Designing a nanobody for the methionine-rich face of PCu(A)C

How do you grip a surface dominated by methionines? Their side chains are greasy and flexible, and they offer little for a hydrogen bond to hold. Scattered among them are polar side chains and exposed backbone, which need partners if they are buried. This is the problem posed by our target, the copper chaperone PCu(A)C from unclassified Ignavibacteria.

Target sequence: MKFLLAVISLFFIQPDTIEIENAWIRNASTGMTTALFFDIINNGGKADTLSKVECSAAEIVQIHETFEDGDMMGMREVEAVIIEAHSTFSFKPMHHHVMLIKLKKDLKEGDKVDVVLQFNKAGKIKLQAEVKKMTMGKMKKNMH

Starting nanobody (VHH): EVQLVESGGGLVQAGGSLRLSCVASGIKSIIPGMAWYRQPPGNERDWVATIVSGITSSADSVKGRFTVSRDNAKNTLYLQMNSLEPEDTATYYCWDLLLDIWGQGTLVTVSS

In silico complex, binder last:
């Protein structure tokens, strides 16, 4: 019994792995810009780097980060994102996100969109992101 | 608190031009993802144009007539509207992609 458990443990010495969870895209029409979000879970013992995102639904795909510089807040394109060992890195509103610029087609609530994330060590990870309805704040225009 | 304030709307004859401005106030500037939307009377809000990282895009209905731009030094988003048509009559709103906030709008009326 104990020797069998030890053998099983040896087969799991290098649990690999980049996992992607909660991938979603804000709905938008052809020609618009929208954003892709997800969580990256690095269960591995070494840092990895997200270096590219591919999505054929958009003409241009960029990784952006939110930054603060003194009193300024903004977002900018970054070339890559480092995902530390044993960590979760979230792409979410007001943080890192993937911009999908000049959509080639309408993305409607419930659609599934193919996305490829390219990591320097883990390689390419294919996933589907669910298109969710954008909840835009109501303007102060109605008092019905 | 950050507020977006649109200006430059008004009454103009068909074929005319207007330049809309959107200034962020309250907290410091938000760069570079902003968009223009419009709401025609009795209709839903429609996307007009977006600028992200200096990359612009616009709806087919305004392509070639409307140009979105941004002055980072003034923290101001612009919409240059040329060859205006009565169908362009709407309240125009700016929207910030980062904060997901809207301005209160500026009315554009295009008369025939």
């Amino acid at each position: 019994m104990k020797f069998l458990l030890a053998v099983i443990s040896l087969f799991f010495i290098q649990p690999d792995t980049i996992e992607i969870e909660n991938a979603w895209i804000r709905n938008a029409s052809t020609g618009m810009t929208t954003a892709l979000f997800f969580d990256i879970i690095n269960n591995g013992g070494k840092a990895d780097t997200l270096s590219k995102v591919e999505c054929s639904a958009a003409e241009i795909v960029q990784i952006h980060e939110t930054f603060e510089d003194g009193d300024m807040m903004g977002m900018r394109e970054v070339e890559a994102v480092i995902i530390e060992a044993h960590s979760t890195f979230s792409f979410k509103p007001m943080h890192h996100h993937v911009m999908l610029i000049k959509l080639k087609k309408d993305l409607k609530e419930g659609d599934k969109v193919d996305v490829v994330l390219q990591f320097n060590k883990a390689g390419k990870i294919k996933l589907q992101a669910e298109v969710k309805k954008m909840t835009m704040g109501k303007m102060k225009k109605n008092m019905h | 608190e950050v507020q977006l304030v649109e200006s430059g709307g008004g009454l103009v004859q068909a074929g005319g031009s207007l330049r809309l401005s959107c200034v962020a106030s309250g907290i410091k500037s938000i760069i570079p993802g902003m968009a223009w939307y419009r709401q025609p009377p009795g209709n839903e809000r429609d996307w007009v144009a977006t600028i992200v990282s200096g990359i612009t895009s616009s709806a087919d209905s305004v392509k070639g007539r409307f140009t979105v731009s941004r002055d980072n030094a003034k923290n101001t988003l612009y919409l240059q509207m040329n060859s205006l048509e009565p169908e362009d009559t709407a309240t125009y709103y700016c929207w910030d992609l980062l904060l997901d906030i809207w301005g209160q709008g500026t009315l554009v009326t295009v008369s025939s």

Residues are numbered sequentially along each chain, not by an antibody scheme. Every structure and outcome here comes from computation, and none from a laboratory measurement.

At the start, the binder's CDR1 runs along the target from D71 to M75. CDR2 lies near target Q62, I101 and K102, CDR3 sits among methionines, and the framework meets target M32 and M139. Each step makes a change to the working design, meaning the best one so far, and is judged against it.

1. Would you expect S53→T, in CDR2, to help this binder engage the target? Result: No, it is predicted to hinder engagement. Serine hydrogen-bonds to target Q62 and H64, whereas threonine only grazes them. The hydroxyl is still there, so the added methyl may keep it from lining up with its partners. Binder L99 gains contact with target M73, but the working design keeps S53.

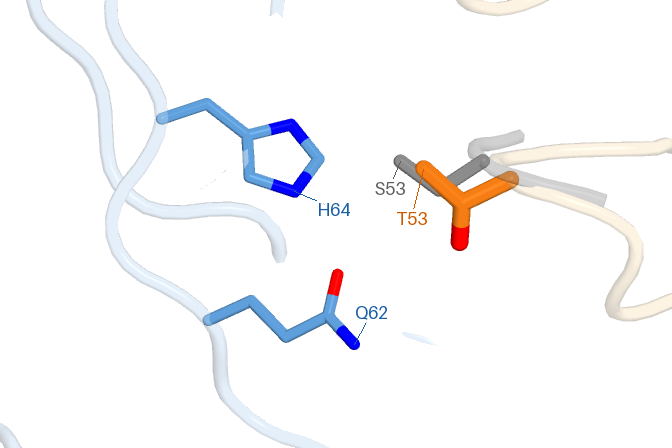
S53→T beside target Q62 and H64, with the old side chain in gray, the new one in orange and target residues in blue. In every panel, a dashed line is a polar contact in that particular model; the text counts only contacts that most of the models share.

2. How does L99→F, in CDR3, compare with the working design? Result: It is predicted to underperform. Leucine rests on target M94, and phenylalanine reaches target M73 as well, but the binder shifts. Binder K28 leaves target D71 for a salt bridge with D69, and binder G26 gains a backbone hydrogen bond to target M73. Meanwhile binder S53 loses its bond to target H64, and binder L98 leaves target M73. The rearrangement may cost more than it returns, and L99 stays.

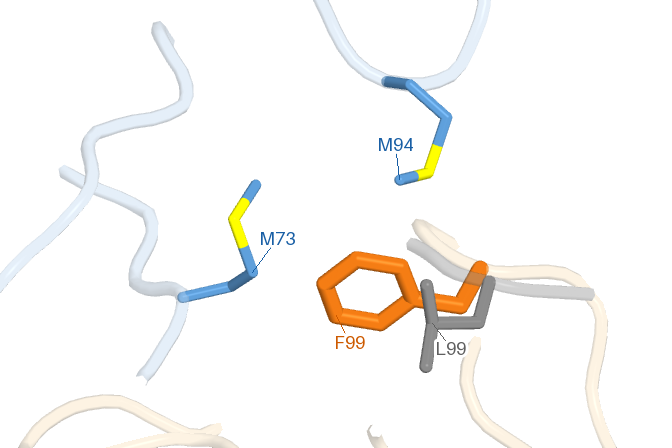
L99→F with target M73 and M94.

3. Should you expect P32→D, in CDR1, to boost binding? Result: Yes, a boost is predicted. Proline lies against target M75, which aspartate scarcely reaches, and binder V52 also loses contact with target M99. These contacts do not explain the gain. One possibility is that removing proline's rigid ring lets the loop settle more comfortably. D32 joins the working design.

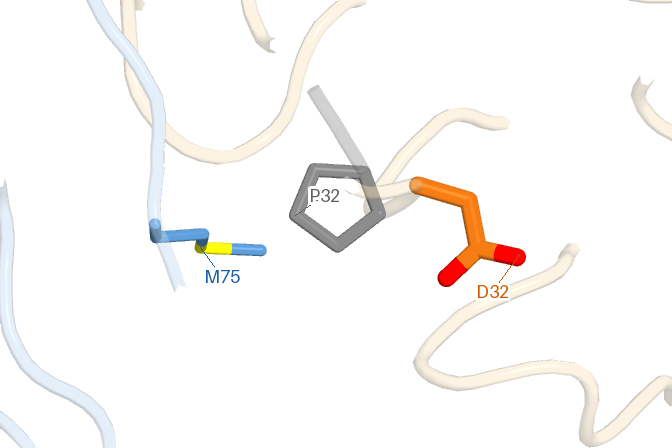
P32→D next to target M75.

4. Is binding lost with L99→R, in CDR3? Result: Yes, predicted binding declines. Arginine keeps leucine's contact with target M94, leans on target M73 and hydrogen-bonds to its backbone. Placing a charge between methionines probably carries a cost in lost water that the new bond cannot repay. The change is dropped.

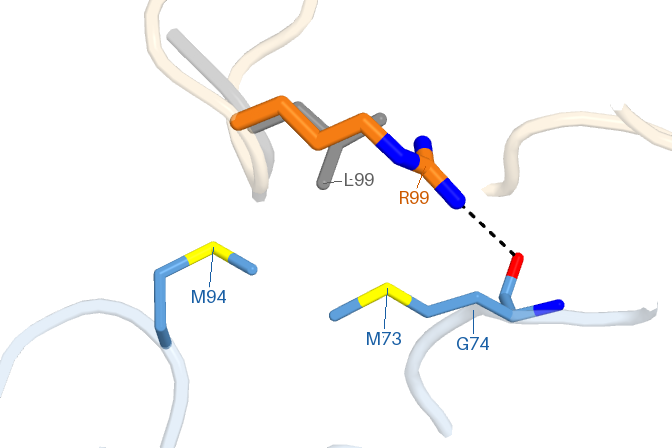
L99→R among target M73, G74 and M94.

5. Would you expect L99→F to help engagement now that the binder carries D32? Result: No, it is again predicted to hinder it. The ring adds target M73 to leucine's contact with M94. Binder V52 regains target M99, while binder I27 loses target M73. A bulky residue here may crowd the stretch of target that CDR1 also uses, which would fit arginine's result too. L99 remains.

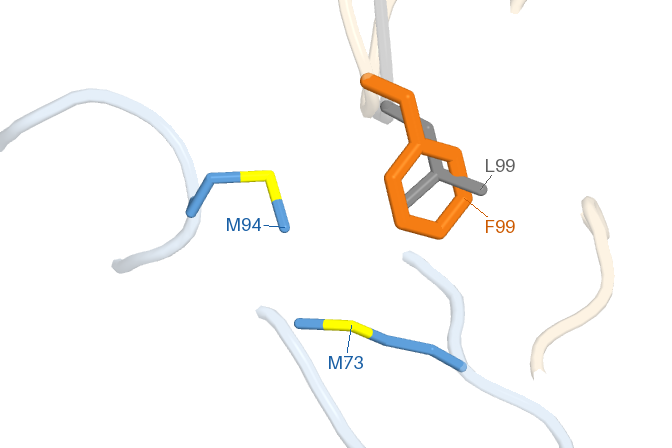
L99→F shown against target M73 and M94.

6. How does L97→F, in CDR3, fare against the working design? Result: It is predicted to outperform it. In the working design, leucine rests only on target M99. Phenylalanine keeps that contact and spreads across target T33, T34, A35 and M75, suggesting that a flat ring fills space that leucine leaves open. Methionine is also a good partner for aromatic rings. Elsewhere, binder V52 regains target M99, and binder D100 meets target M136 and hydrogen-bonds to the backbone of target G137. F97 is carried forward with D32.

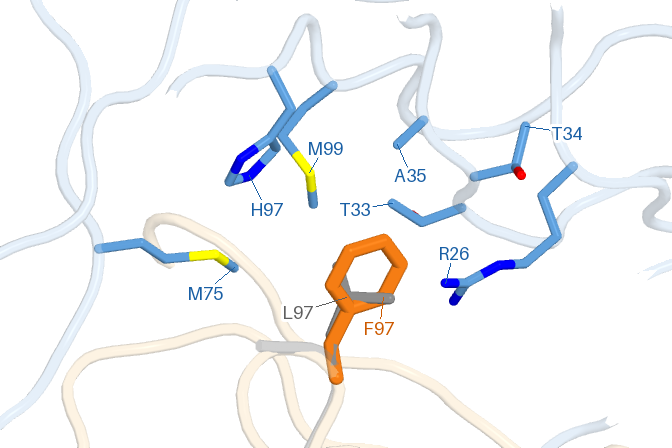
L97→F with target T33, T34, A35, M75 and M99.

7. Should you expect L98→D, in CDR3, to boost binding? Result: No, expect a decline. Leucine lies against target T66, G74 and M94. Aspartate hydrogen-bonds to target T66 and contacts M75, but gives up G74 and M94. A carboxylate is probably costly to bury in such nonpolar surroundings, even with a hydroxyl to pair with. The working design keeps L98.

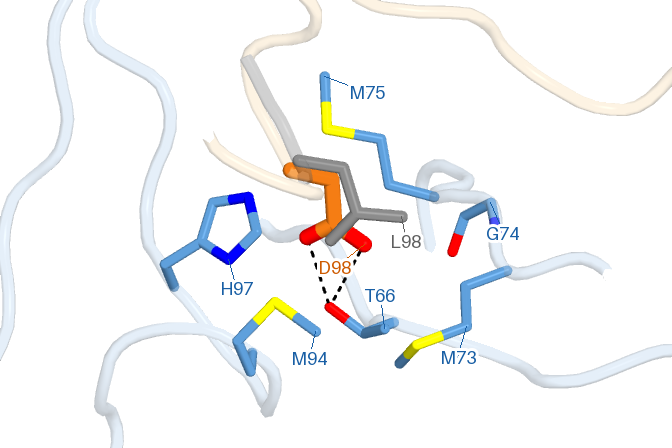
L98→D near target T66, G74, M75 and M94.

8. Is binding lost with I30→V, in CDR1? Result: No, it is predicted to be preserved. Isoleucine only brushes target M73, while the shorter valine settles against target M72. Binder K28 loses its backbone hydrogen bond to target D71, so the gain and loss may cancel. With no clear advantage to valine, I30 stays.

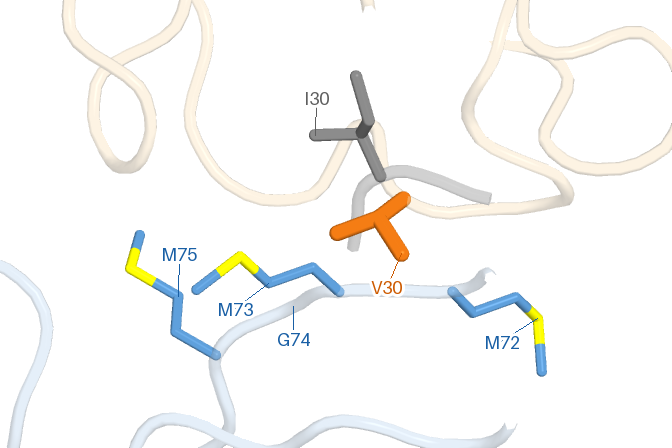
I30→V alongside target M72 and M73.

9. Would you expect F97→W, in CDR3, to help the binder engage? Result: No, modelled engagement seems unaffected. Tryptophan keeps phenylalanine's contacts with target T33, T34, A35, M75 and M99, and extends to target R26. There appears to be room for the larger ring, but phenylalanine may already cover the surface that matters. F97 is retained.

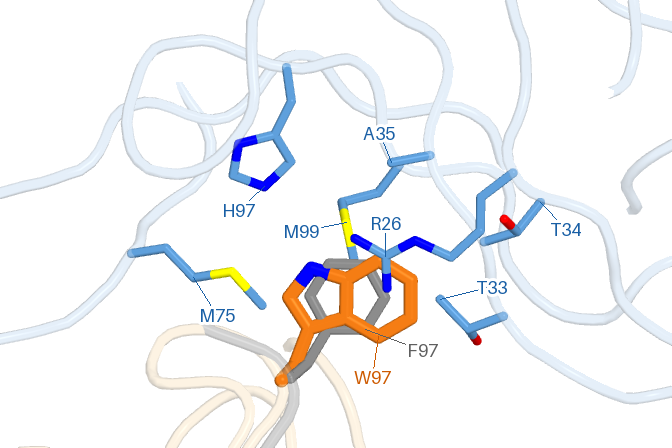
F97→W with target R26, T33, T34, A35, M75 and M99.

10. How does T50→D, in CDR2, compare with the working design? Result: It is predicted to roughly match it. Threonine hardly meets target T33, whereas aspartate presses against it and hydrogen-bonds to both its side chain and its backbone. Binder F97 also reaches target R26. The new bonds may only just repay the cost of stripping water from a charged group. T50 stays.

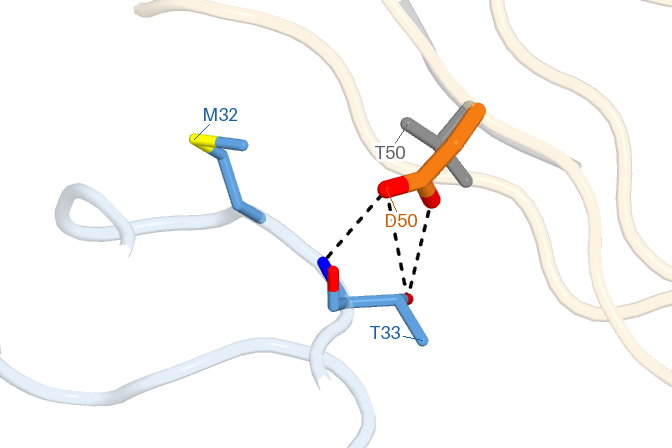
T50→D beside target M32 and T33.

11. Should you expect F97→I, in CDR3, to boost binding? Result: No, expect a large decline. Isoleucine holds on to target M99 but loses T33, T34, A35 and M75. Other contacts go too: binder K28 loses its backbone bond to target D71, and binder Y93 and W95 part from target M139 and M136, respectively. Leucine and isoleucine both trail phenylalanine while tryptophan matches it, so this position seems to need a broad ring as well as greasiness. F97 remains.

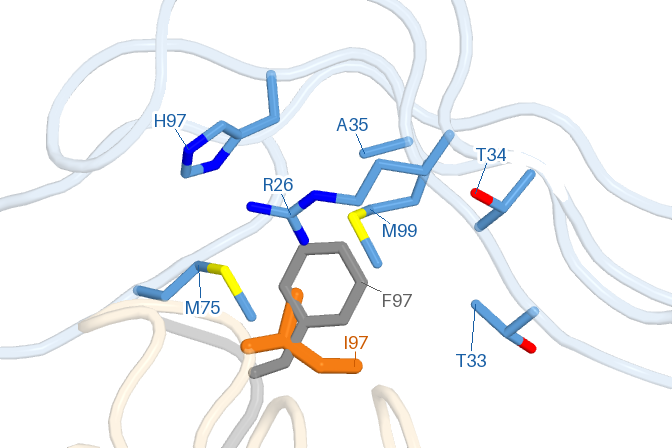
F97→I facing target T33, T34, A35, M75 and M99.

12. Is binding lost with D32→S, in CDR1? Result: No, predicted binding improves. Like aspartate, serine makes only glancing contact with target M75, and the gains appear in its neighbors. Binder S29 and I31 form new backbone-to-backbone hydrogen bonds with target D71 and M73, respectively, and binder I30 settles onto target M73. A small, neutral residue may let CDR1 pair more closely with the target's strand. S32 replaces D32 in the working design.

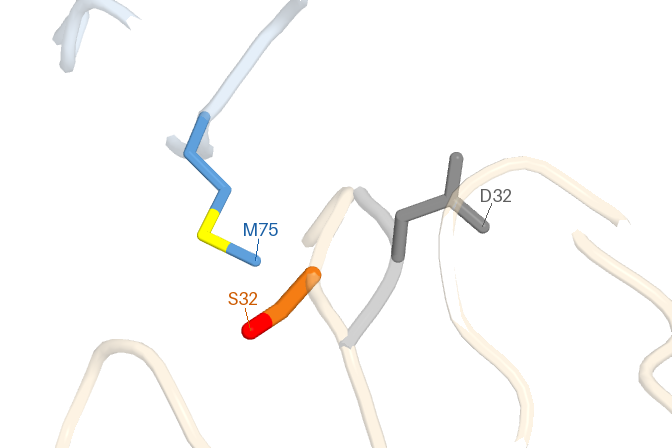
D32→S next to target M75.

13. Would you expect S57→D, in CDR2, to help engagement? Result: No, it is predicted to hinder it severely. Serine hydrogen-bonds to the backbone of target G31 and lies against target K102. That lysine might look like a partner for aspartate, but the changed binder cannot be placed reliably on the target, so there are no new contacts to interpret. Perhaps the spot needs a small hydrogen-bond donor, a role that aspartate cannot fill. S57 is kept.

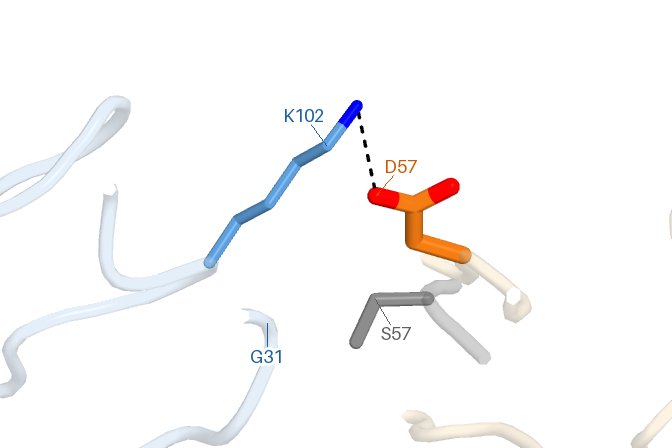
S57→D with target G31 and K102.

14. How does L98→T, in CDR3, fare against the working design? Result: The two are predicted to be about equal. Leucine now contacts target T66, G74 and M75, and threonine keeps only G74. Binder I27 picks up target M72, which may compensate. Since a smaller polar residue is tolerated here, aspartate's setback in step 7 may owe more to charge than to size, although the working design has changed since then. L98 stays.

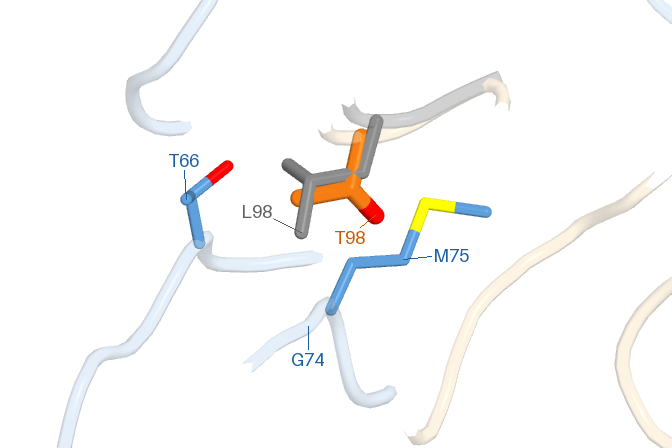
L98→T near target T66, G74 and M75.

15. Should you expect I27→Y, in CDR1, to boost binding? Result: No, expect little change. Tyrosine keeps isoleucine's contacts with target D71 and M73, adds M72 and E68, and hydrogen-bonds to that glutamate. The contacts do not explain the lack of benefit, though water may serve these polar groups about as well as they serve each other. I27 is retained.

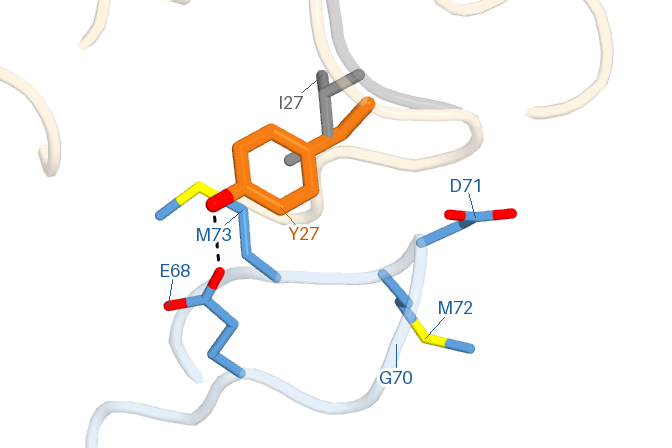
I27→Y alongside target E68, D71, M72 and M73.

The best design overall comes from step 12 and differs from the start by P32→S/L97→F, with position 32 passing through aspartate on the way. It is predicted to bind far better than the starting nanobody, and its interface is modelled with confidence.

Final sequence: EVQLVESGGGLVQAGGSLRLSCVASGIKSIISGMAWYRQPPGNERDWVATIVSGITSSADSVKGRFTVSRDNAKNTLYLQMNSLEPEDTATYYCWDFLLDIWGQGTLVTVSS

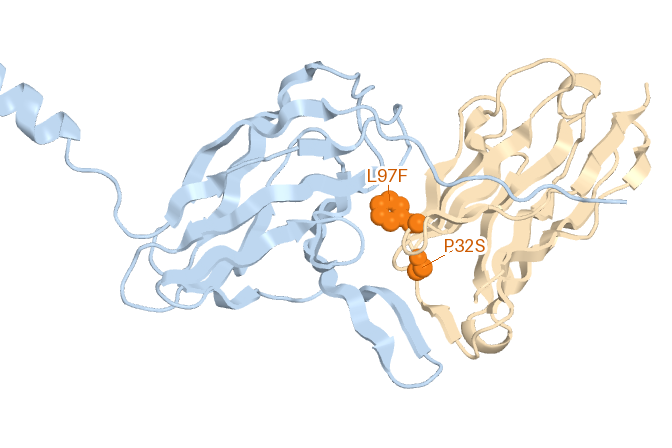
The final complex, with the target in pale blue, the binder in pale orange and the side chains of P32→S/L97→F as orange spheres.

What does this target want from a binder? The predictions favor an aromatic side chain at binder position 97, either phenylalanine or tryptophan, spanning target T33 to A35, M75 and M99. They also favor a CDR1 whose backbone, at K28, S29 and I31, pairs with target D71, M73 and M75. Serine at binder position 32 appears to support that pairing better than proline or aspartate.

In CDR2, the predictions favor keeping the small serines at 53 and 57, which hydrogen-bond to target Q62 and the backbone of target G31. In CDR3, leucine is preferred at 99, and either leucine or threonine serves at 98. Binder V52, I55, W95 and D100 and framework residues Y37, R45, W47, Y93 and W102 complete the modelled interface, though no step tests them.

The changes to avoid are isoleucine at binder position 97 and aspartate at 57 above all, followed by threonine at 53, aspartate at 98, and phenylalanine or arginine at 99. Extra side-chain hydrogen bonds from binder positions 27 and 50 bring no clear predicted gain, so on this surface a well-fitted ring and a well-paired backbone appear to matter more.